A binder for this site on MntR, a bacterial transcriptional regulator, has to cover a long stretch of aromatic and aliphatic side chains while also accommodating the charged residues beside them. The starting point here was a 64-residue minibinder with two helices.

Target sequence: MRLKEIPLSESHEDYLEIILDLEKTHKVARVKDIAERMGVQPAAVTGALKTLGVKRLIHYAPYRFITLTEKGTRIAREITRRHDILKDFLLRVLQVDAQRAEAAACRMEHAMDAQTIDKLLKFIKFIDNCPRTGSDWVQAFLNYCATDTKNPADCLSCLETCRHQYDGRDRTG

Starting binder: SRRRFFDDDDDDLDEEIIALLEAMLEFILAAANSSSDEDVREILESFADFLREFIEMIRRRRSQ

Predicted structure:
């Protein structure tokens, strides 16, 4: 019973994500393009596409463009969503450089479920609703890490301001 | 180094990410403990839960 519900492999999720991206850029989703993006041989791609076709996640036929089914699209969009949220967190909050943020997001997107990503998204929405850009919050974190005193006072002041009580609104207190 | 992982730098990247997450977790917990605003504390504690889960997930992958 439970063995029939084994989820997609991380590799198959990567294929769906790549196919979605190729569709969005108006490029032809061909085995050669997919193989280049995956860093694998075309024969490995053909095998994976056959499995995805059997699972009805792609439309796969000889001499035709590879396209996602509606179900395949929903899965690919969720993996892309996790990727983008994780990459944004790594890049903007943890200040990992863009190339390394991309690599880490690719590694982690498969391991996180939607509930875990939603906890991160709640935090991201909190800082995005800050009247400032959120750069003040990141600077407060960097200052905290750089000081020997480890005093969070600057961070707390920034976060409480970001809770929809931005500085211009209440001059009396 | 495998082509799928780009090279052996993946283990070093994981170590760096864990260190950043642990620093952020310390920062967030200190802020939550000092906050008198219950709604801010709740947001920070939820984010701390995310940070713990992320660290655990990376460590689990490395131990496999």
């Amino acid at each position: 019973m439970r063995l029939k519900e084994i989820p997609l492999s991380e590799s198959h999720e990567d294929y769906l994500e790549i196919i979605l991206d190729l569709e969005k850029t108006h490029k032809v989703a061909r085995v050669k393009d997919i193989a280049e993006r995956m860093g694998v041989q075309p024969a490995a791609v053909t095998g994976a596409l056959k499995t995805l076709g059997v699972k009805r996640l792609i439309h796969y036929a000889p001499y035709r463009f590879i396209t996602l089914t509606e179900k395949g699209t929903r899965i690919a969009r969720e993996i892309t969503r996790r990727h983008d949220i994780l990459k944004d967190f790594l890049l903007r909050v943890l200040q990992v450089d863009a190339q390394r943020a991309e690599a880490a997001a690719c590694r982690m997107e498969h391991a996180m479920d939607a509930q875990t990503i939603d906890k991160l998204l709640k935090f991201i929405k909190f800082i995005d609703n800050c009247p400032r850009t959120g750069s003040d919050w990141v600077q407060a974190f960097l200052n905290y890490c750089a000081t020997d005193t480890k005093n969070p006072a600057d961070c707390l002041s920034c976060l409480e301001t970001c809770r929809h009580q931005y500085d211009g609104r209440d001059r009396t207190g | 180094s495998r082509r799928r992982f780009f090279d052996d730098d993946d283990d070093d990247l994981d170590e760096e990410i864990i260190a950043l997450l642990e620093a952020m977790l310390e920062f967030i917990l200190a802020a939550a403990n000092s906050s008198s605003d219950e709604d801010v504390r709740e947001i920070l504690e939820s984010f701390a839960d995310f940070l713990r889960e992320f660290i655990e997930m990376i460590r689990r992958r490395r131990s496999q």

All the structures and effects below came from model predictions, and none was checked by experiment. Each candidate added mutations to the baseline, meaning the best binder up to that point.

## Candidate 1: E16Y, I28L

Binder Glu16 formed a salt bridge with target Arg100, and binder Ile28 rested against target Trp137. After E16Y and I28L, the predicted affinity was about the same, so the baseline stayed. In a shifted pose, the tyrosine lay against target Val96 and Arg100, and the leucine met target Phe123. New packing may have offset the lost charge pair.

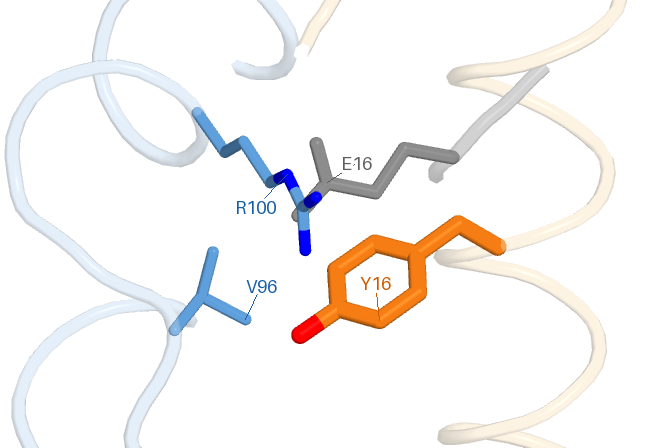
E16Y, with the old side chain in gray, the new one in orange, and target Val96 and Arg100 in blue. The close-ups each come from a single predicted structure, whose polar contacts are dashed; the text counts only contacts that most of the models share.

## Candidate 2: F27I, I58Y

Binder Phe27 sat among the target's Trp137, Ala140, Phe141, Tyr144 and Cys155, while binder Ile58 touched target Met108. The F27I and I58Y substitutions reduced the modelled affinity. No reliable pose emerged. Isoleucine may have filled the aromatic cluster poorly, although the bulkier tyrosine could also have contributed.

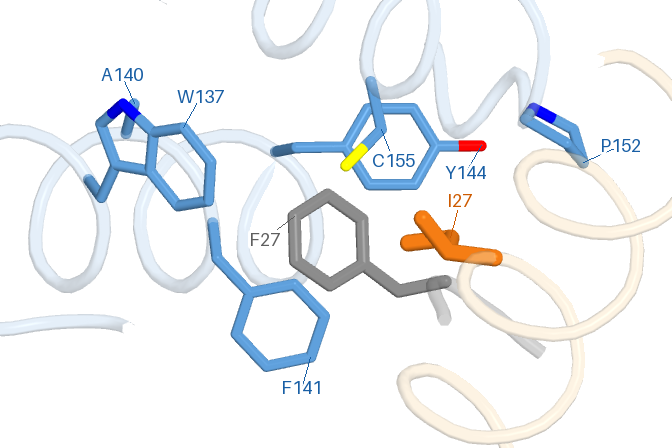
F27I among target Trp137, Ala140, Phe141 and Tyr144.

## Candidate 3: S34M, I43D

Binder Ser34 only grazed target Pro152 and Leu156, whereas binder Ile43 packed against target Phe126. Following S34M and I43D, predicted binding was reduced, and the binder could not be placed with confidence. Putting a carboxylate against a phenyl ring was the likelier problem, but neither mutation was tried alone.

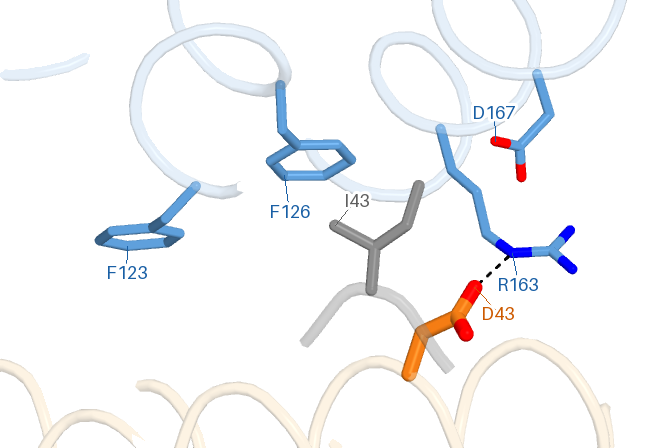
I43D with target Phe123, Phe126, Arg163 and Asp167.

## Candidate 4: E16K, F50W

Binder Glu16 paired with target Arg100, and binder Phe50 contacted the target's Phe89, Met112, Thr116 and Leu120. After E16K and F50W, the computed affinity was lower. The geometry of the complex was uncertain. Lysine may have been repelled by the arginine, and tryptophan may have been too large for its space.

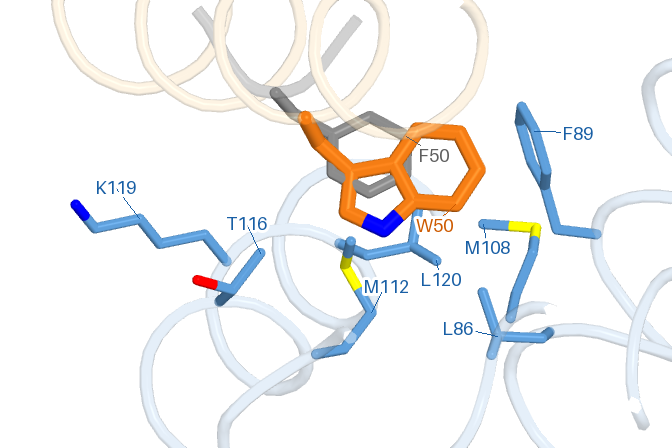
F50W near target Phe89, Met112, Thr116 and Leu120.

## Candidate 5: R3D, D39N

Arg3, in the binder's N-terminal loop, had no consistent partner, while binder Asp39 made a salt bridge to target Arg163. The R3D and D39N substitutions were roughly neutral for predicted affinity, leaving the starting design as the baseline. Neither new residue held a contact, which suggested that this salt bridge had contributed little.

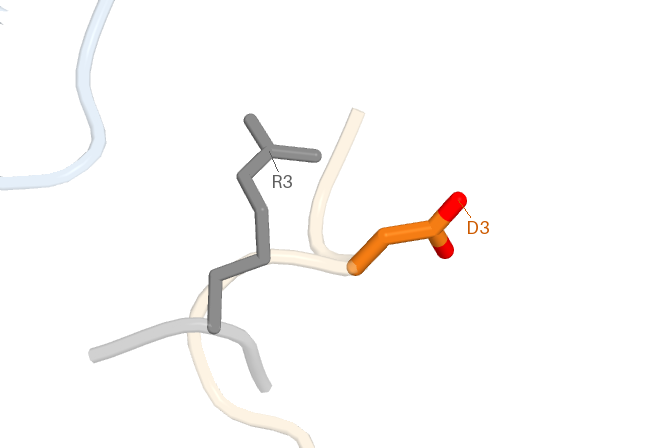
R3D, with the old binder laid onto the new pose and no target residue close enough to draw.

## Candidate 6: D14Q, I17F, L51F, E53T

Binder Asp14 and Glu53 formed salt bridges with target Arg107 and Lys119, respectively, and the glutamate also hydrogen-bonded to target Thr116. Binder Ile17 brushed target Leu90 and Val96, and binder Leu51 just reached target Phe89. Following the four mutations, modelled binding was reduced. No dependable pose was found. Losing two charge pairs or crowding the interface with two new rings could each have been responsible.

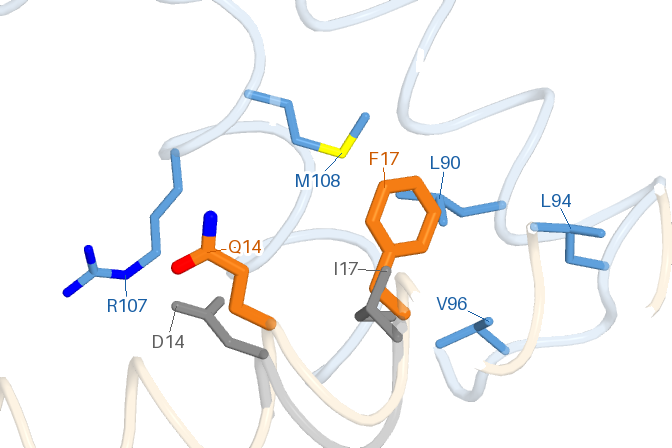
I17F and D14Q with target Leu90, Leu94, Val96, Arg107 and Met108.

## Candidate 7: R2P, D10Q

Arg2 in the binder's loop made no lasting contact, and binder Asp10 formed a salt bridge with target Arg107. After R2P and D10Q, the predicted affinity was higher, and this became the baseline.

The proline packed against target Ile18 and Met38, while the glutamine lay along target Arg107. Binder Phe5 and Met57 also gained contacts with target Ala103 and Met108, respectively. Proline is rigid and nonpolar, so it may have helped the loop settle onto a hydrophobic patch.

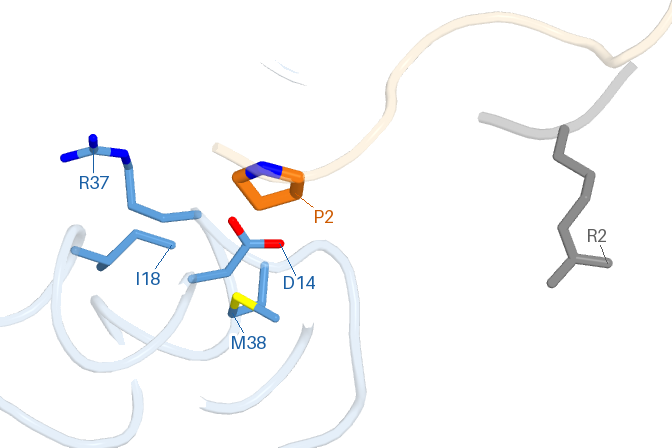
R2P near target Ile18 and Met38, with the old binder laid onto the new pose.

## Candidate 8: R3Y, L13V

Binder Arg3 still lacked a regular partner, and Leu13, on the binder's first helix, leaned on target Arg100. The R3Y and L13V substitutions sharply reduced the expected affinity, leaving no trustworthy pose. Valine has less reach than leucine and suits helices less well, which might explain the loss, though the tyrosine could not be ruled out.

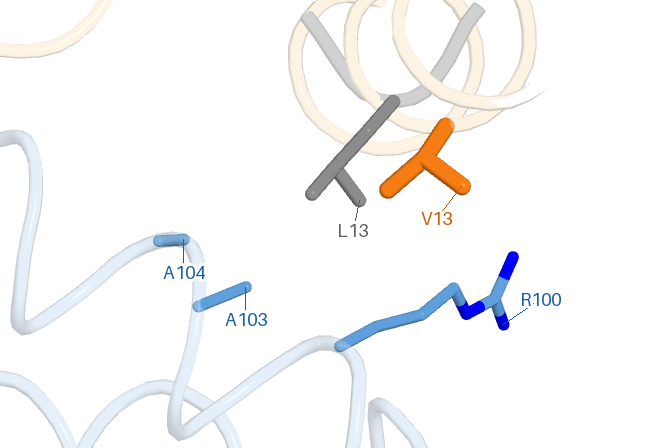
L13V beside target Arg100, Ala103 and Ala104.

## Candidate 9: A31Q, F50M

Binder Ala31 skimmed target Pro152 and Leu156, and binder Phe50 touched the target's Leu86, Phe89, Met112, Thr116 and Leu120. Following A31Q and F50M, predicted binding was greatly enhanced, and both mutations entered the baseline.

The pose shifted, placing the methionine against target Lys119, Leu120 and Phe123. Binder Arg3, Ile17 and Met24 picked up target Arg107, Met108 and Phe123, respectively, although some other contacts were lost. Since the glutamine had no steady partner, a plausible reading was that flexible methionine let the helices seat better.

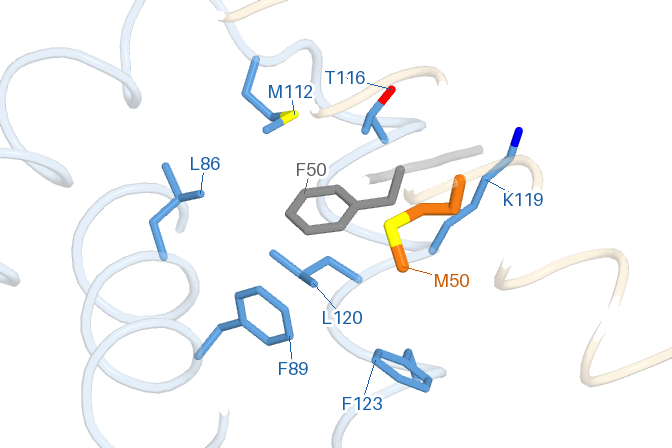
F50M with target Phe89, Met112, Lys119, Leu120 and Phe123.

## Candidate 10: I17V, M24T

Binder Ile17 now packed against target Leu90 and Met108, and binder Met24 reached the target's Phe123, Trp137 and Phe141. After I17V and M24T, the computed affinity was much lower. The binder had no well-defined placement. Both mutations shortened side chains on the contact face, probably leaving gaps, and threonine also brought a hydroxyl to an aromatic patch.

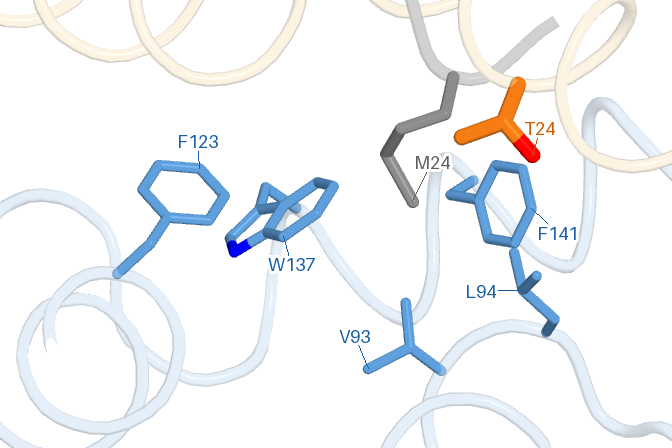
M24T near target Phe123, Trp137 and Phe141.

## Candidate 11: L13A, E16N

Binder Leu13 rested on target Arg100 and Ala104, and binder Glu16 paired with the same arginine. The L13A and E16N substitutions greatly reduced the predicted affinity. The binder moved, with the alanine scarcely reaching target Arg107 and the asparagine only grazing target Arg100. Binder Arg3 also lost its hold on target Glu10 and Arg107. Because candidate 1 had tolerated losing the Arg100 salt bridge, insufficient packing seemed the better explanation.

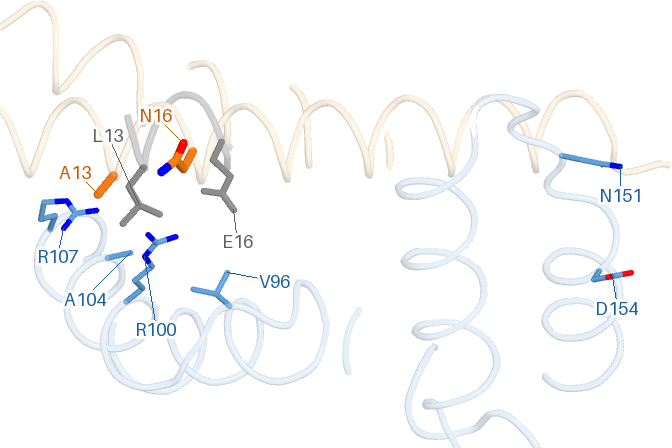
L13A and E16N with target Arg100, Ala104 and Arg107.

## Candidate 12: Q10D, L51F, E53D, F54M

Binder Gln10 lay along target Arg107, binder Leu51 brushed target Phe89, and binder Glu53 paired with target Lys119. Binder Phe54 contacted the target's Leu86, Phe89, Met108, Met112 and Leu120. Following these mutations, modelled binding was enhanced, and all four were carried forward.

Binder Asp10 regained its salt bridge to target Arg107, while binder Asp53 hardly reached the lysine. The new phenylalanine packed against target Phe89 and Phe123, and the methionine against target Met112, Thr116 and Leu120. L51F had also been part of candidate 6, so context may have mattered, with the removal of the ring at 54 perhaps making room for one at 51.

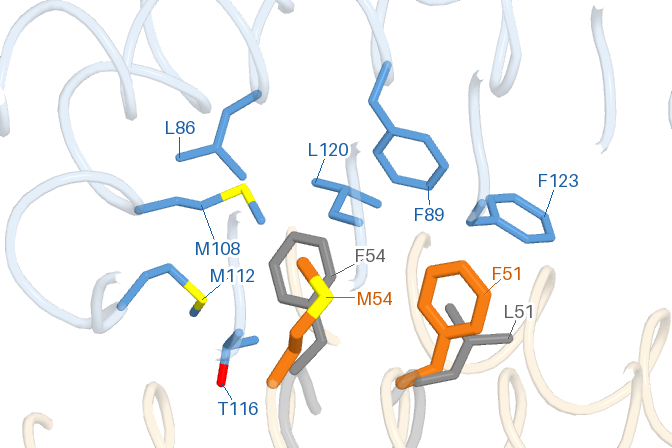
F54M and L51F with target Phe89, Met112, Thr116, Leu120 and Phe123.

## Candidate 13: F27V, R61D

Binder Phe27 occupied the cluster around target Trp137 and Phe141. Binder Arg61 formed a salt bridge with target Glu10 and, despite the like charge, packed against target Arg107 and hydrogen-bonded to its backbone. After F27V and R61D, the predicted affinity was lower. The valine touched only target Tyr144 and Cys155, and the aspartate sat on target Ala111, close to target Glu10. Lost aromatic packing and repulsion between the acids were both plausible causes.

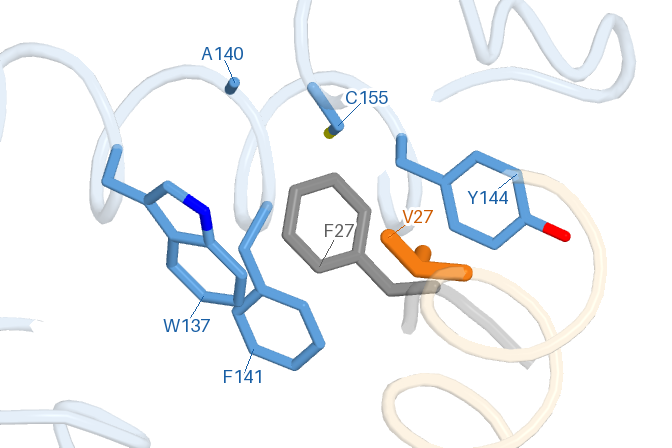
F27V among target Trp137, Phe141, Tyr144 and Cys155.

## Candidate 14: I17E, F27Y, L44Y, F51Q

Binder Ile17 touched target Ala104 and Met108, binder Phe27 sat in its aromatic cluster, and binder Phe51 met target Phe89 and Phe123. Binder Leu44 had no stable contact. The four substitutions strongly reduced the computed affinity, and no convincing pose remained. Burying several polar groups against a nonpolar surface was probably costly, though their individual effects could not be separated.

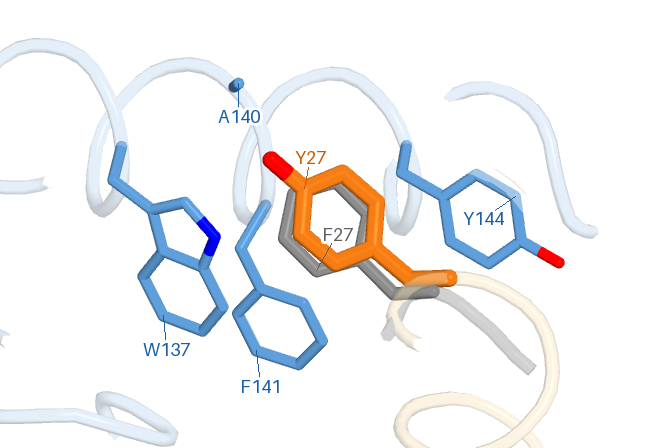
F27Y with target Trp137, Ala140, Phe141 and Tyr144, the variant laid onto the earlier design's pose.

## Candidate 15: I28V, M54L, I58M, R61H

Binder Ile28 touched target Phe123 and Trp137, binder Met54 and Ile58 packed around target Met112, and binder Arg61 linked target Glu10 and Arg107. Following the four mutations, predicted binding was essentially unaltered, and the baseline was kept.

The valine only brushed target Trp137, the leucine retained target Met112 and Thr116, and the methionine retained target Met108. The histidine hydrogen-bonded to target Glu10. Preserving the general chemistry apparently sufficed.

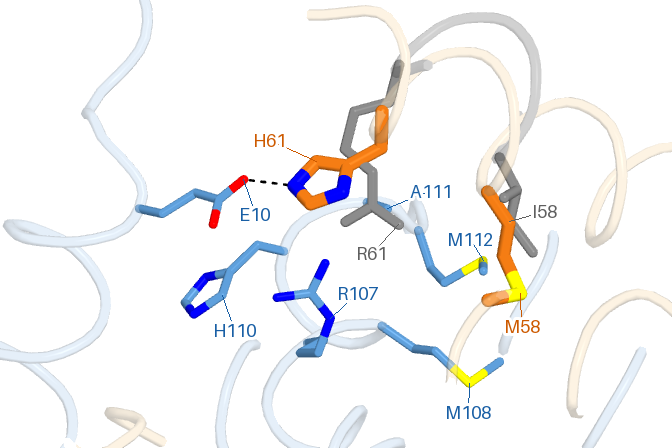
R61H and I58M with target Glu10, Arg107, Met108, Ala111 and Met112.

## Candidate 16: S1H, L20K, M24L, R61M

Binder Ser1 grazed target Glu102, and binder Leu20 touched target Leu94. Binder Met24 lay among target Phe123, Trp137 and Phe141, while binder Arg61 paired with target Glu10. After these mutations, the expected affinity was about the same, so none was kept.

The histidine made hydrogen bonds to target Glu17, His83 and Glu109, and the lysine packed against target Leu94 and Val96, hydrogen-bonding to the former's backbone. The leucine met target Phe89 and Trp137, and the methionine met target Arg107, Met108 and Ala111. Packing lost at binder Leu13 and Ile17 may have cancelled any gains.

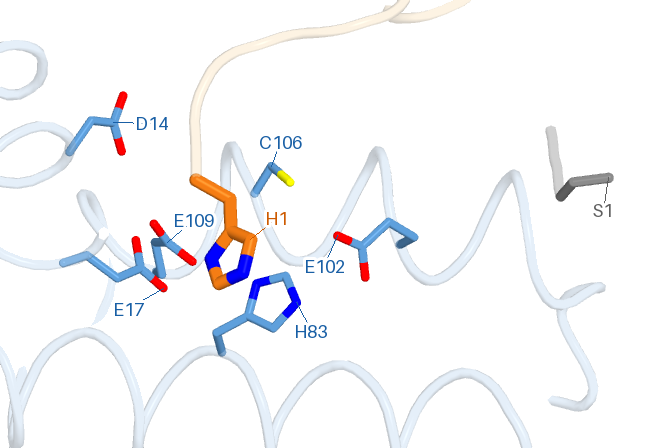
S1H near target Glu17, His83, Cys106 and Glu109, with the old binder laid onto the new pose.

## The resulting design and its lessons

The best design was candidate 12, predicted to bind far better than the start. It carried R2P, A31Q, F50M, L51F, E53D and F54M, with position 10 back at aspartate.

Final binder: SPRRFFDDDDDDLDEEIIALLEAMLEFILAQANSSSDEDVREILESFADMFRDMIEMIRRRRSQ

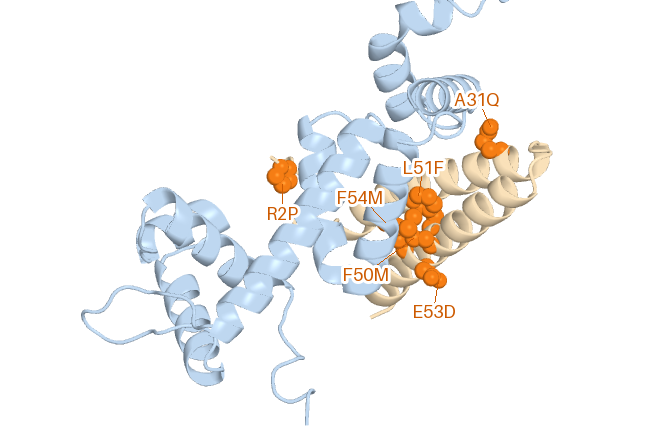
The final complex, with the target in pale blue, the binder in pale orange and side chains that differ from the start as orange spheres.

Mutations always came in groups, so preferences at single positions remained inferences. The predictions favored a continuous hydrophobic face across both binder helices. On the first, Leu13 and Ile17 supplied aliphatic reach, while Met24 and Phe27 filled the target's aromatic cluster. On the second, the favored arrangement was flexible methionines at 50 and 54 around an aromatic Phe51, flanked by nonpolar Ile43, Phe47, Met57 and Ile58.

Binder Asp10, Asp14 and Glu16 complemented target Arg107 and Arg100, but several salt bridges appeared replaceable, and extra hydrogen bonds did not guarantee stronger predicted binding. The predictions disfavored designs that shortened binder residues 13 or 17, put threonine at 24, replaced Phe27, or placed larger rings at 50 or 58. They also argued against acids at 17 and 43, and against like charges facing target Arg100 or Glu10.